# A minibinder for the Weheuvirus coat protein

The starting design was a 72-residue minibinder, a helix followed by beta strands, set against the Weheuvirus coat protein.

Target sequence: MAFSDPQSITINAVAKTLNRVKSEGYASEYATDDEIFKFKISHQESKNRTRRMVRVDQRVVATDPLTSTSEYKTCGVYLVIDEPEYGFADADIDYIVQGLKTWLSSANVLKVLSNQH

Starting sequence: DDDDDEEAIEEAIDEAFDMAPSMGDDDDTLRIVFVIENDDGYILVIILTLTKDADGNDVTFPPVVIRFKKKS

Modelled complex:
């Protein structure tokens, strides 16, 4: 079953509607109307492995405080599942992903971003 | 058109796999990776590694966090 169009991701309590803007090969890309947020789902096979990726990108405007010049910068957050050809069932992978998702609380994410380990 | 970003992320993931705990080149290894990236900072890679021992039991390694500086 293919992923639906549109997709919705809630960021800081604001739902972002992401419309499909590109679908090619084993990848689909979604974006908000203003293209500030992008969401991509892709799969890549190599040798005896499959790498699956889900990514969310945000474009932000950053202003240089010295010159007052603005430019776009991009921040991205990715989930990657790099699985062998066999040995792990889809349900077992799902259990691990749900565990990581739960561990990625705001407190833990902020600790990771501050170089704690 | 934005393939350069994906290529840099894939290279960072591959380097991170070389640095993470491993039981050699084991085709039974599953990796779940969380990546945070920005244009003028770092690529942050969080890696969960699971493999099978000789008895076929799942072995999980502690999460590894690796930070790569982006090219200047």
């Amino acid at each position: 079953m293919a992923f639906s169009d549109p997709q919705s991701i809630t960021i800081n309590a604001v739902a972002k509607t992401l419309n499909r803007v590109k679908s090619e090969g084993y990848a689909s890309e979604y974006a908000t109307d203003d293209e500030i947020f992008k969401f991509k789902i892709s799969h890549q096979e190599s040798k005896n492995r499959t790498r699956r990726m889900v990514r969310v990108d945000q474009r932000v405007v950053a202003t240089d405080p010295l010159t007052s010049t603005s430019e776009y910068k991009t921040c991205g957050v990715y989930l990657v599942i790099d699985e062998p050809e066999y040995g792990f069932a889809d349900a077992d992978i799902d259990y691990i992903v749900q565990g990581l998702k739960t561990w990625l609380s705001s407190a833990n994410v902020l600790k990771v971003l501050s170089n704690q380990h | 058109d934005d393939d350069d970003d994906e290529e840099a992320i894939e290279e960072a993931i591959d380097e991170a796999f070389d640095m993470a705990p491993s039981m050699g080149d084991d085709d039974d290894t599953l990796r779940i990776v969380f990546v945070i990236e920005n244009d003028d900072g770092y690529i942050l890679v969080i890696i969960l590694t699971l493999t099978k021992d000789a008895d076929g039991n799942d072995v999980t390694f502690p999460p590894v966090v690796i930070r790569f500086k982006k090219k200047s």

All structures here were modelled, and every effect on binding was judged from how those models scored, with nothing measured.

The binder's first strand paired with a target strand, its residues 31, 33, 35 and 37 making backbone hydrogen bonds to target D82, V80, Y78 and G76. Binder L30, I32, F34 and I36, backed by the second strand, met a hydrophobic surface that included target V77, F88, I93, V97, L104 and L113. The binder's helix lay across target Y78 and V80 and formed salt bridges to target K40, R51 and R55. Each step mutated the template, meaning the best design up to that point.

## The paired strand and its surroundings

Step 1 changed D to M at position 2, L to F at 30, V to Y at 35 and I to T at 36. Predicted affinity fell sharply, and the template stayed. The variant could not be placed reliably, so only the old contacts offer clues. Binder L30 had sat against target E83, F88 and I93, V35 against target Y78, and I36 against target L113. Larger rings may have crowded the strand, or polar threonine may have suited its hydrophobic site poorly.

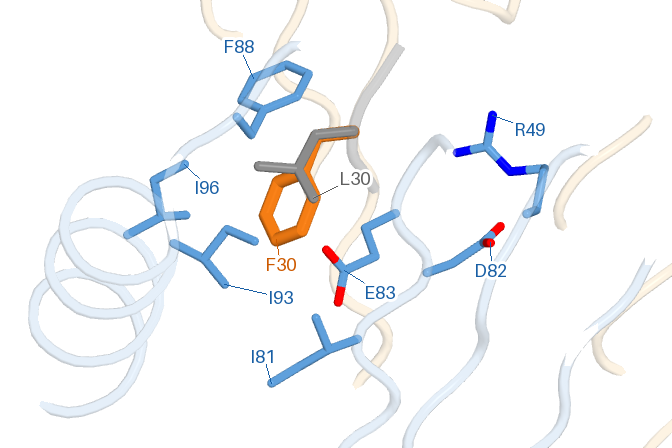
L to F at binder position 30 near target E83, F88 and I93, with the old side chain gray, the new one orange and target residues blue. Throughout, dashed lines are the polar contacts of just the one model drawn; some don't hold up in repeat predictions, and the text doesn't count them.

Step 2, R to Y at position 31 in the first strand, left computed binding about level and was not kept. The backbone bond to target D82 survived, and the ring added packing against target R49 and D82 without evident benefit.

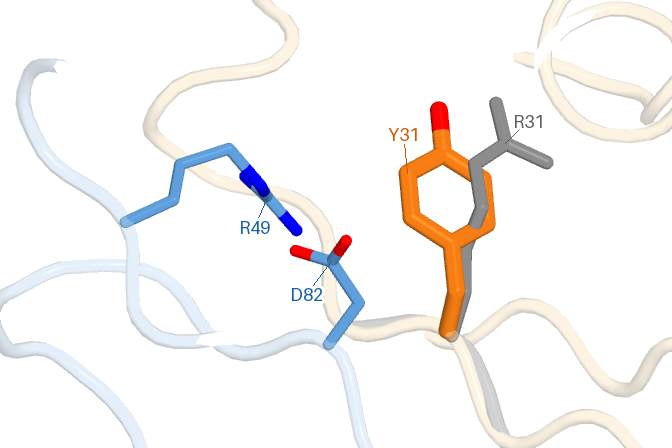
R to Y at binder position 31, with target R49 and D82.

Step 3 combined F to Y at position 17, L to M at 30, P to K at 62 and P to A at 63. It was far inferior by the score and was discarded. No dependable binding arrangement emerged. Binder F17 had rested on target D82, and L30 had again been replaced. The loop prolines had no stable target contacts, though they may have supported the fold. The cause could not be isolated.

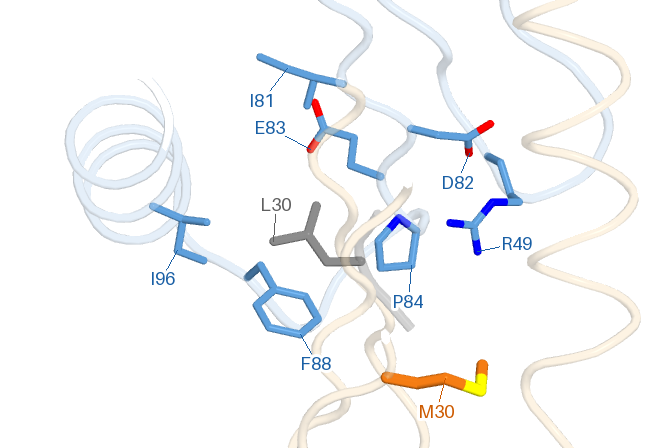
L to M at binder position 30, with the variant laid onto the earlier pose near target E83, P84 and F88.

Step 4 changed I to V at position 9, I to L at 32, F to Y at 34 and E to D at 37. The predicted effect was neutral, so the template remained. Binder residues 9, 34 and 37 kept their partners, while L32 added target I96 and L100 to I81 and V97. Binder L48 lost target L100, and binder D39 lost its backbone pairing with target T74, perhaps offsetting that gain.

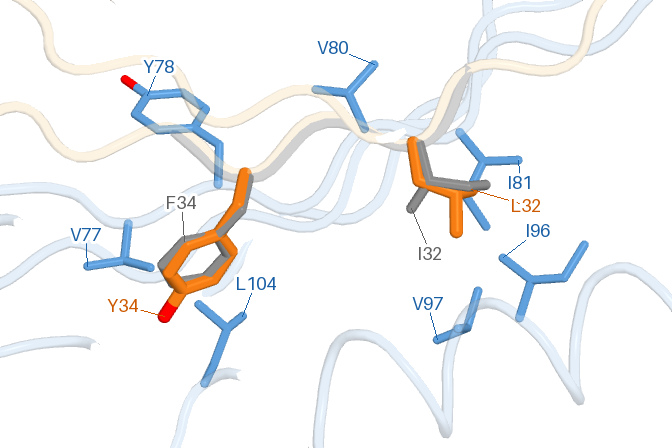
I to L at binder position 32 and F to Y at 34, with target V77, I81, I96, V97 and L104.

## The helix against the target sheet

Step 5, E to M at position 10 in the helix, was predicted to improve binding and became the template. Glutamate had only grazed target Q44 and R51. Methionine packed against target R51 and M53, and binder E6 also gained contact with M53. A flexible nonpolar chain probably suited the target methionine and the hydrocarbon stem of the arginine better than a carboxylate did.

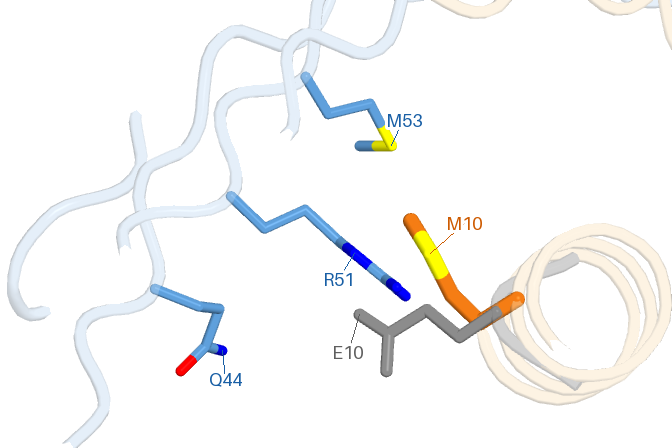
E to M at binder position 10, with target Q44, R51 and M53.

Step 6 changed D to F at position 2, E to F at 6, F to L at 17 and I to K at 46. Computed binding went down, and the mutations were dropped. Binder D2 had formed a salt bridge to target K38, and E6 to target K40 and R55. The rings replaced these with packing, F2 around target A27 and F6 around target S42 and M53. Binder K46 reached target L100 and W103, but L17 lost target D82, and binder M10 and D14 lost their links to target M53 and R51, respectively. The helix apparently settled less favorably, despite new salt bridges from binder D5 and E37.

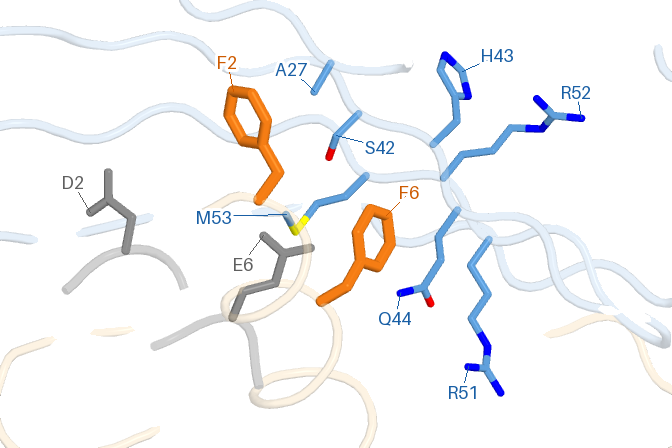
E to F at binder position 6 and D to F at 2, with the old binder laid onto the new pose near target A27, S42, Q44 and M53.

## Strand side chains and loops

In step 7, F to M at position 34 made little difference to predicted affinity and was not adopted. Methionine covered target V77 and L104 as phenylalanine had, suggesting that this site did not require a ring.

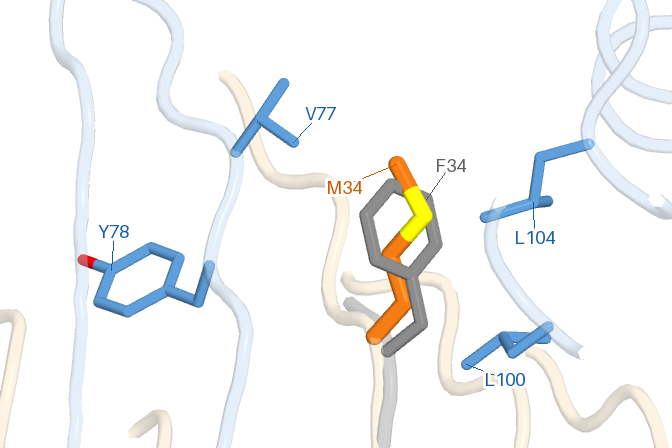
F to M at binder position 34, with target V77, Y78, L100 and L104.

Step 8, E to F at position 37, was about equal by the score, leaving the template unchanged. The backbone bond to target G76 persisted and the ring added packing on target T74 and C75, while binder M10 lost target R51.

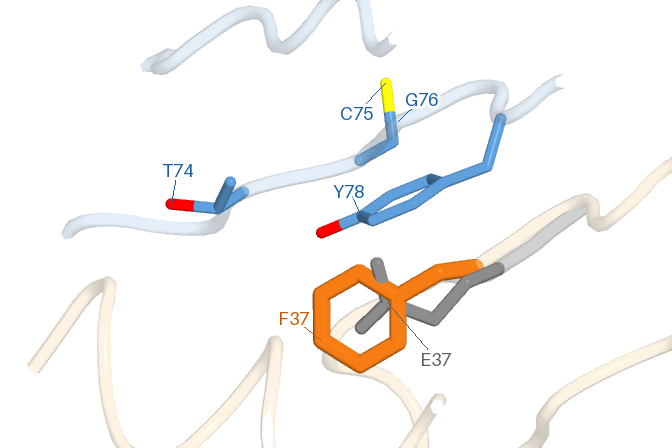
E to F at binder position 37, with target T74, C75, G76 and Y78.

With step 9, D to E at position 58 in the third strand, computed binding held steady, and the mutation was left behind. Aspartate had only brushed target F88. The longer glutamate brought its negative charge near target D92, at no evident net cost.

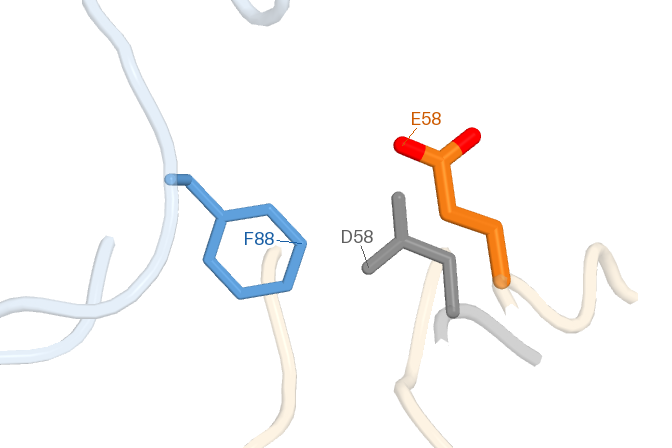
D to E at binder position 58, with target F88.

Step 10 changed F to K at position 17, T to A at 29, I to V at 36 and N to D at 38. It was predicted to impair binding and was rejected. Binder K17 gave up packing on target D82 and put a positive charge near target R51, a plausible source of repulsion. Binder V36 touched target V77 instead of L113. Binder A29 retained the backbone bond to target R49, and residue 38 remained marginal.

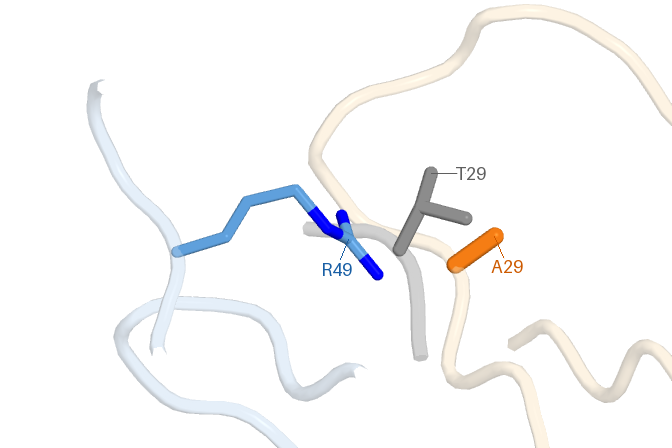
T to A at binder position 29, with target R49.

## The hydrophobic face and its borders

Step 11 changed M to R at position 10, F to L at 34, D to N at 40 and K to V at 52. Predicted affinity fell, so the template stood. Binder R10 lost the packing on target R51 and M53, possibly repelled by the basic surface. Binder L34 kept target L104 but lost V77, and V52 kept target F88 but lost the hydrogen bond to G87. Loop residue N40 scarcely reached target K73. Any of the losses could have contributed.

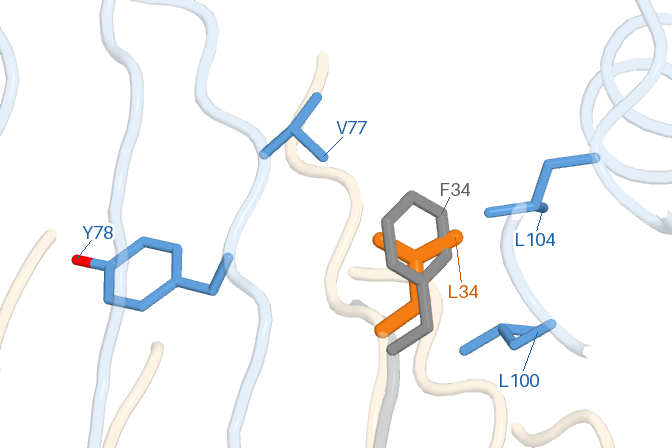
F to L at binder position 34, with target V77, Y78, L100 and L104.

For step 12, I to V at position 32, V to F at 33 and Y to F at 42, the predicted effect was negative, and none was retained. Shorter binder V32 no longer packed against target I96 and V97, perhaps leaving a gap. Binder F33 gained packing on target V80 and D82, but binder F17 lost D82, as though the rings competed. Binder residue 42 lost target Q116.

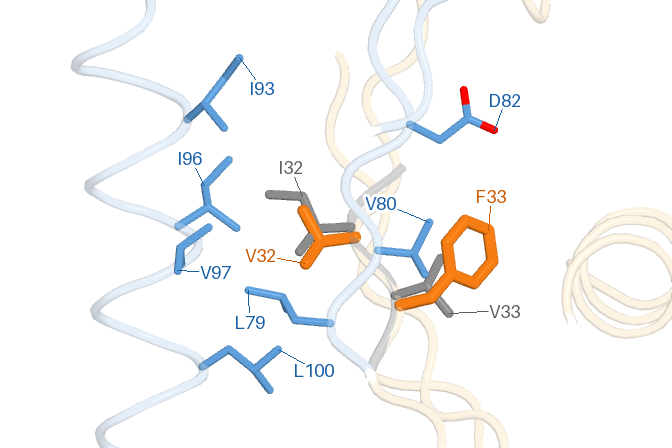
I to V at binder position 32 and V to F at 33, with target V80, D82, I96 and V97.

Step 13 changed L to R at position 30, E to A at 37, D to S at 40 and L to I at 50. It was inferior by the score and was set aside. Binder R30 kept contact with target E83, F88 and I93, but a charge may have been costly in that largely nonpolar site. Binder I50 kept target I96 and lost F88. Binder A37 preserved the backbone pairing, and S40 only skimmed target K73.

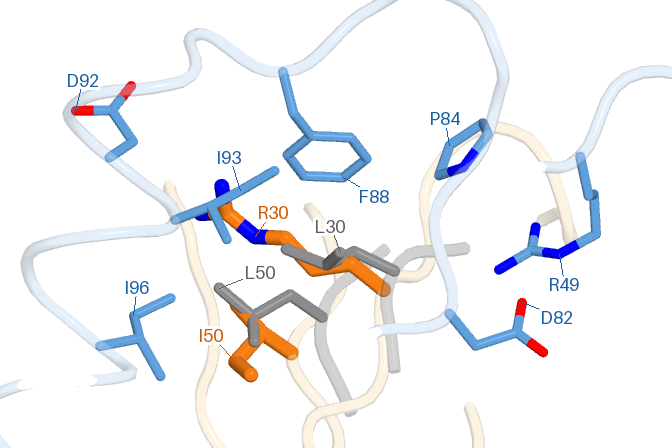
L to R at binder position 30 and L to I at 50, with target F88, I93 and I96.

Step 14 changed F to V at position 34, E to D at 37 and L to I at 50. Computed binding went up, and all three entered the template. Binder V34 touched target V77 and L104 only lightly, D37 still paired with target G76, and I50 this time held both target F88 and I96. These contacts did not explain the gain. New helix contacts may have helped: binder D5 with target R55, binder E6 with target S42, and binder M10 with target Q44.

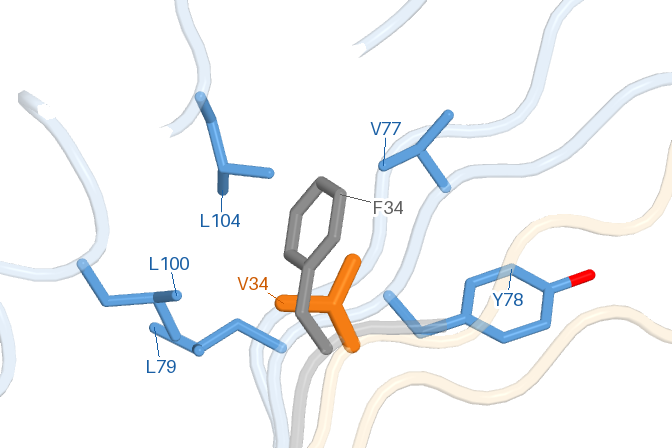
F to V at binder position 34, with target V77, L79, L100 and L104.

Step 15 changed D to E at position 3, I to V at 9, T to I at 29 and V to F at 34. Predicted affinity rose, making this the template. Binder F34 restored packing on target V77 and L104, a plausible though unisolated contribution. Binder E3 had no stable partner, V9 kept target Y78 but lost M53, and I29 kept the backbone bond to target R49. The helix contacts gained in step 14 disappeared, while binder D2 engaged target K38 and R55.

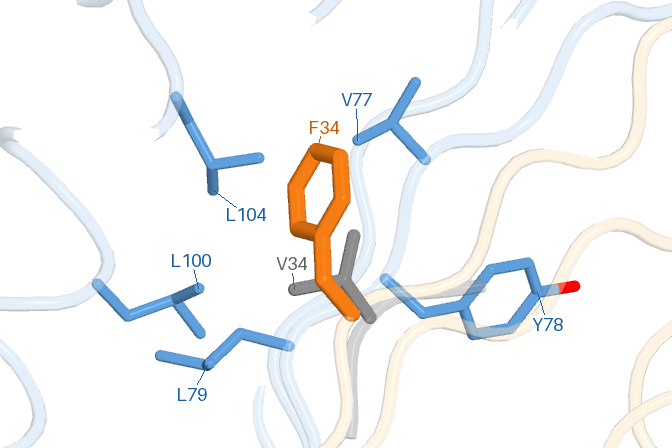
V to F at binder position 34, with target V77, L79, L100 and L104.

Step 16 changed I to L at position 13, D to F at 27, D to Y at 37 and R to H at 67. Computed binding went down, and the template was retained. Binder F27 gave up a hydrogen bond and packing with target N48 for a faint touch on P84, the clearest local loss. Binder L13, Y37 and H67 kept target V80, G76 and N115, respectively.

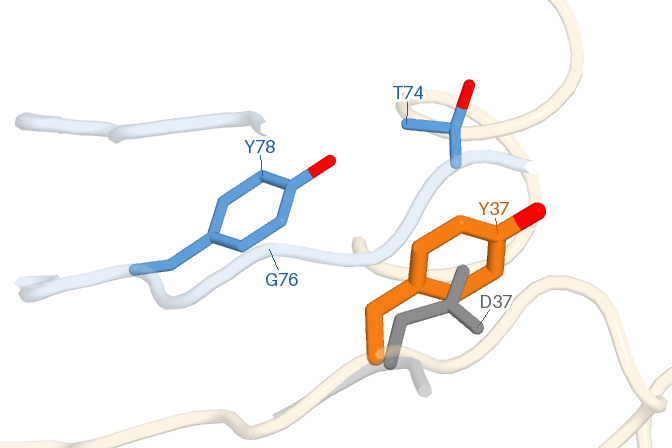
D to Y at binder position 37, with target T74, G76 and Y78.

## The whole interface

The best design came from step 15. It was far superior to the start by the score, with a confidently modelled interface. It carried D to E at position 3, I to V at 9, E to M at 10, T to I at 29, E to D at 37 and L to I at 50.

Final sequence: DDEDDEEAVMEAIDEAFDMAPSMGDDDDILRIVFVIDNDDGYILVIILTITKDADGNDVTFPPVVIRFKKKS

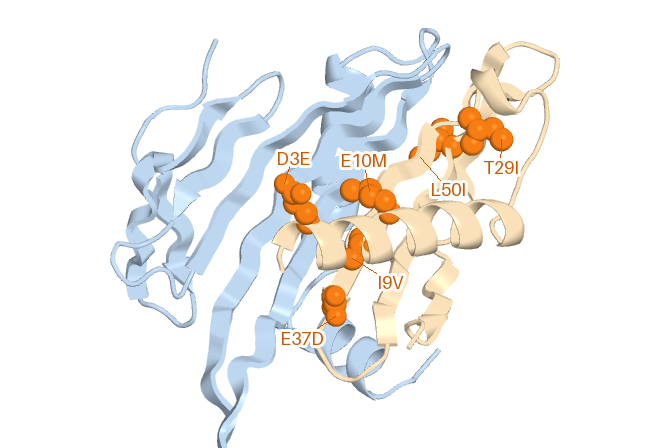
The final complex, with the target pale blue, the binder pale orange and side chains that differ from the start as orange spheres.

## What the target wants

The predictions favored a strand paired along target G76 to D82, with nonpolar side chains facing the target helices. These were binder L30 against target F88 and I93, I32 against target I96 and V97, and I36 against target L113, backed by binder L44, I46, L48 and I50. Binder position 34 accepted phenylalanine or methionine, and even valine in one combination. Added rings at binder 31 or 37 brought no predicted benefit on their own.

On the binder's helix, the predictions favored methionine at 10 against target R51 and M53, the only gain traced to a single mutation. The best design also kept aliphatic residues at 9 and 13, phenylalanine at 17, and acids at 2, 6 and 14 facing the target's basic residues.

The models argued against positive charges near target R51, rings in place of the helix acids at 2 and 6, replacing binder F17, L30 or D27, and shrinking binder I32 or I36. Each of those warnings came from combined mutations, so the individual costs remained uncertain.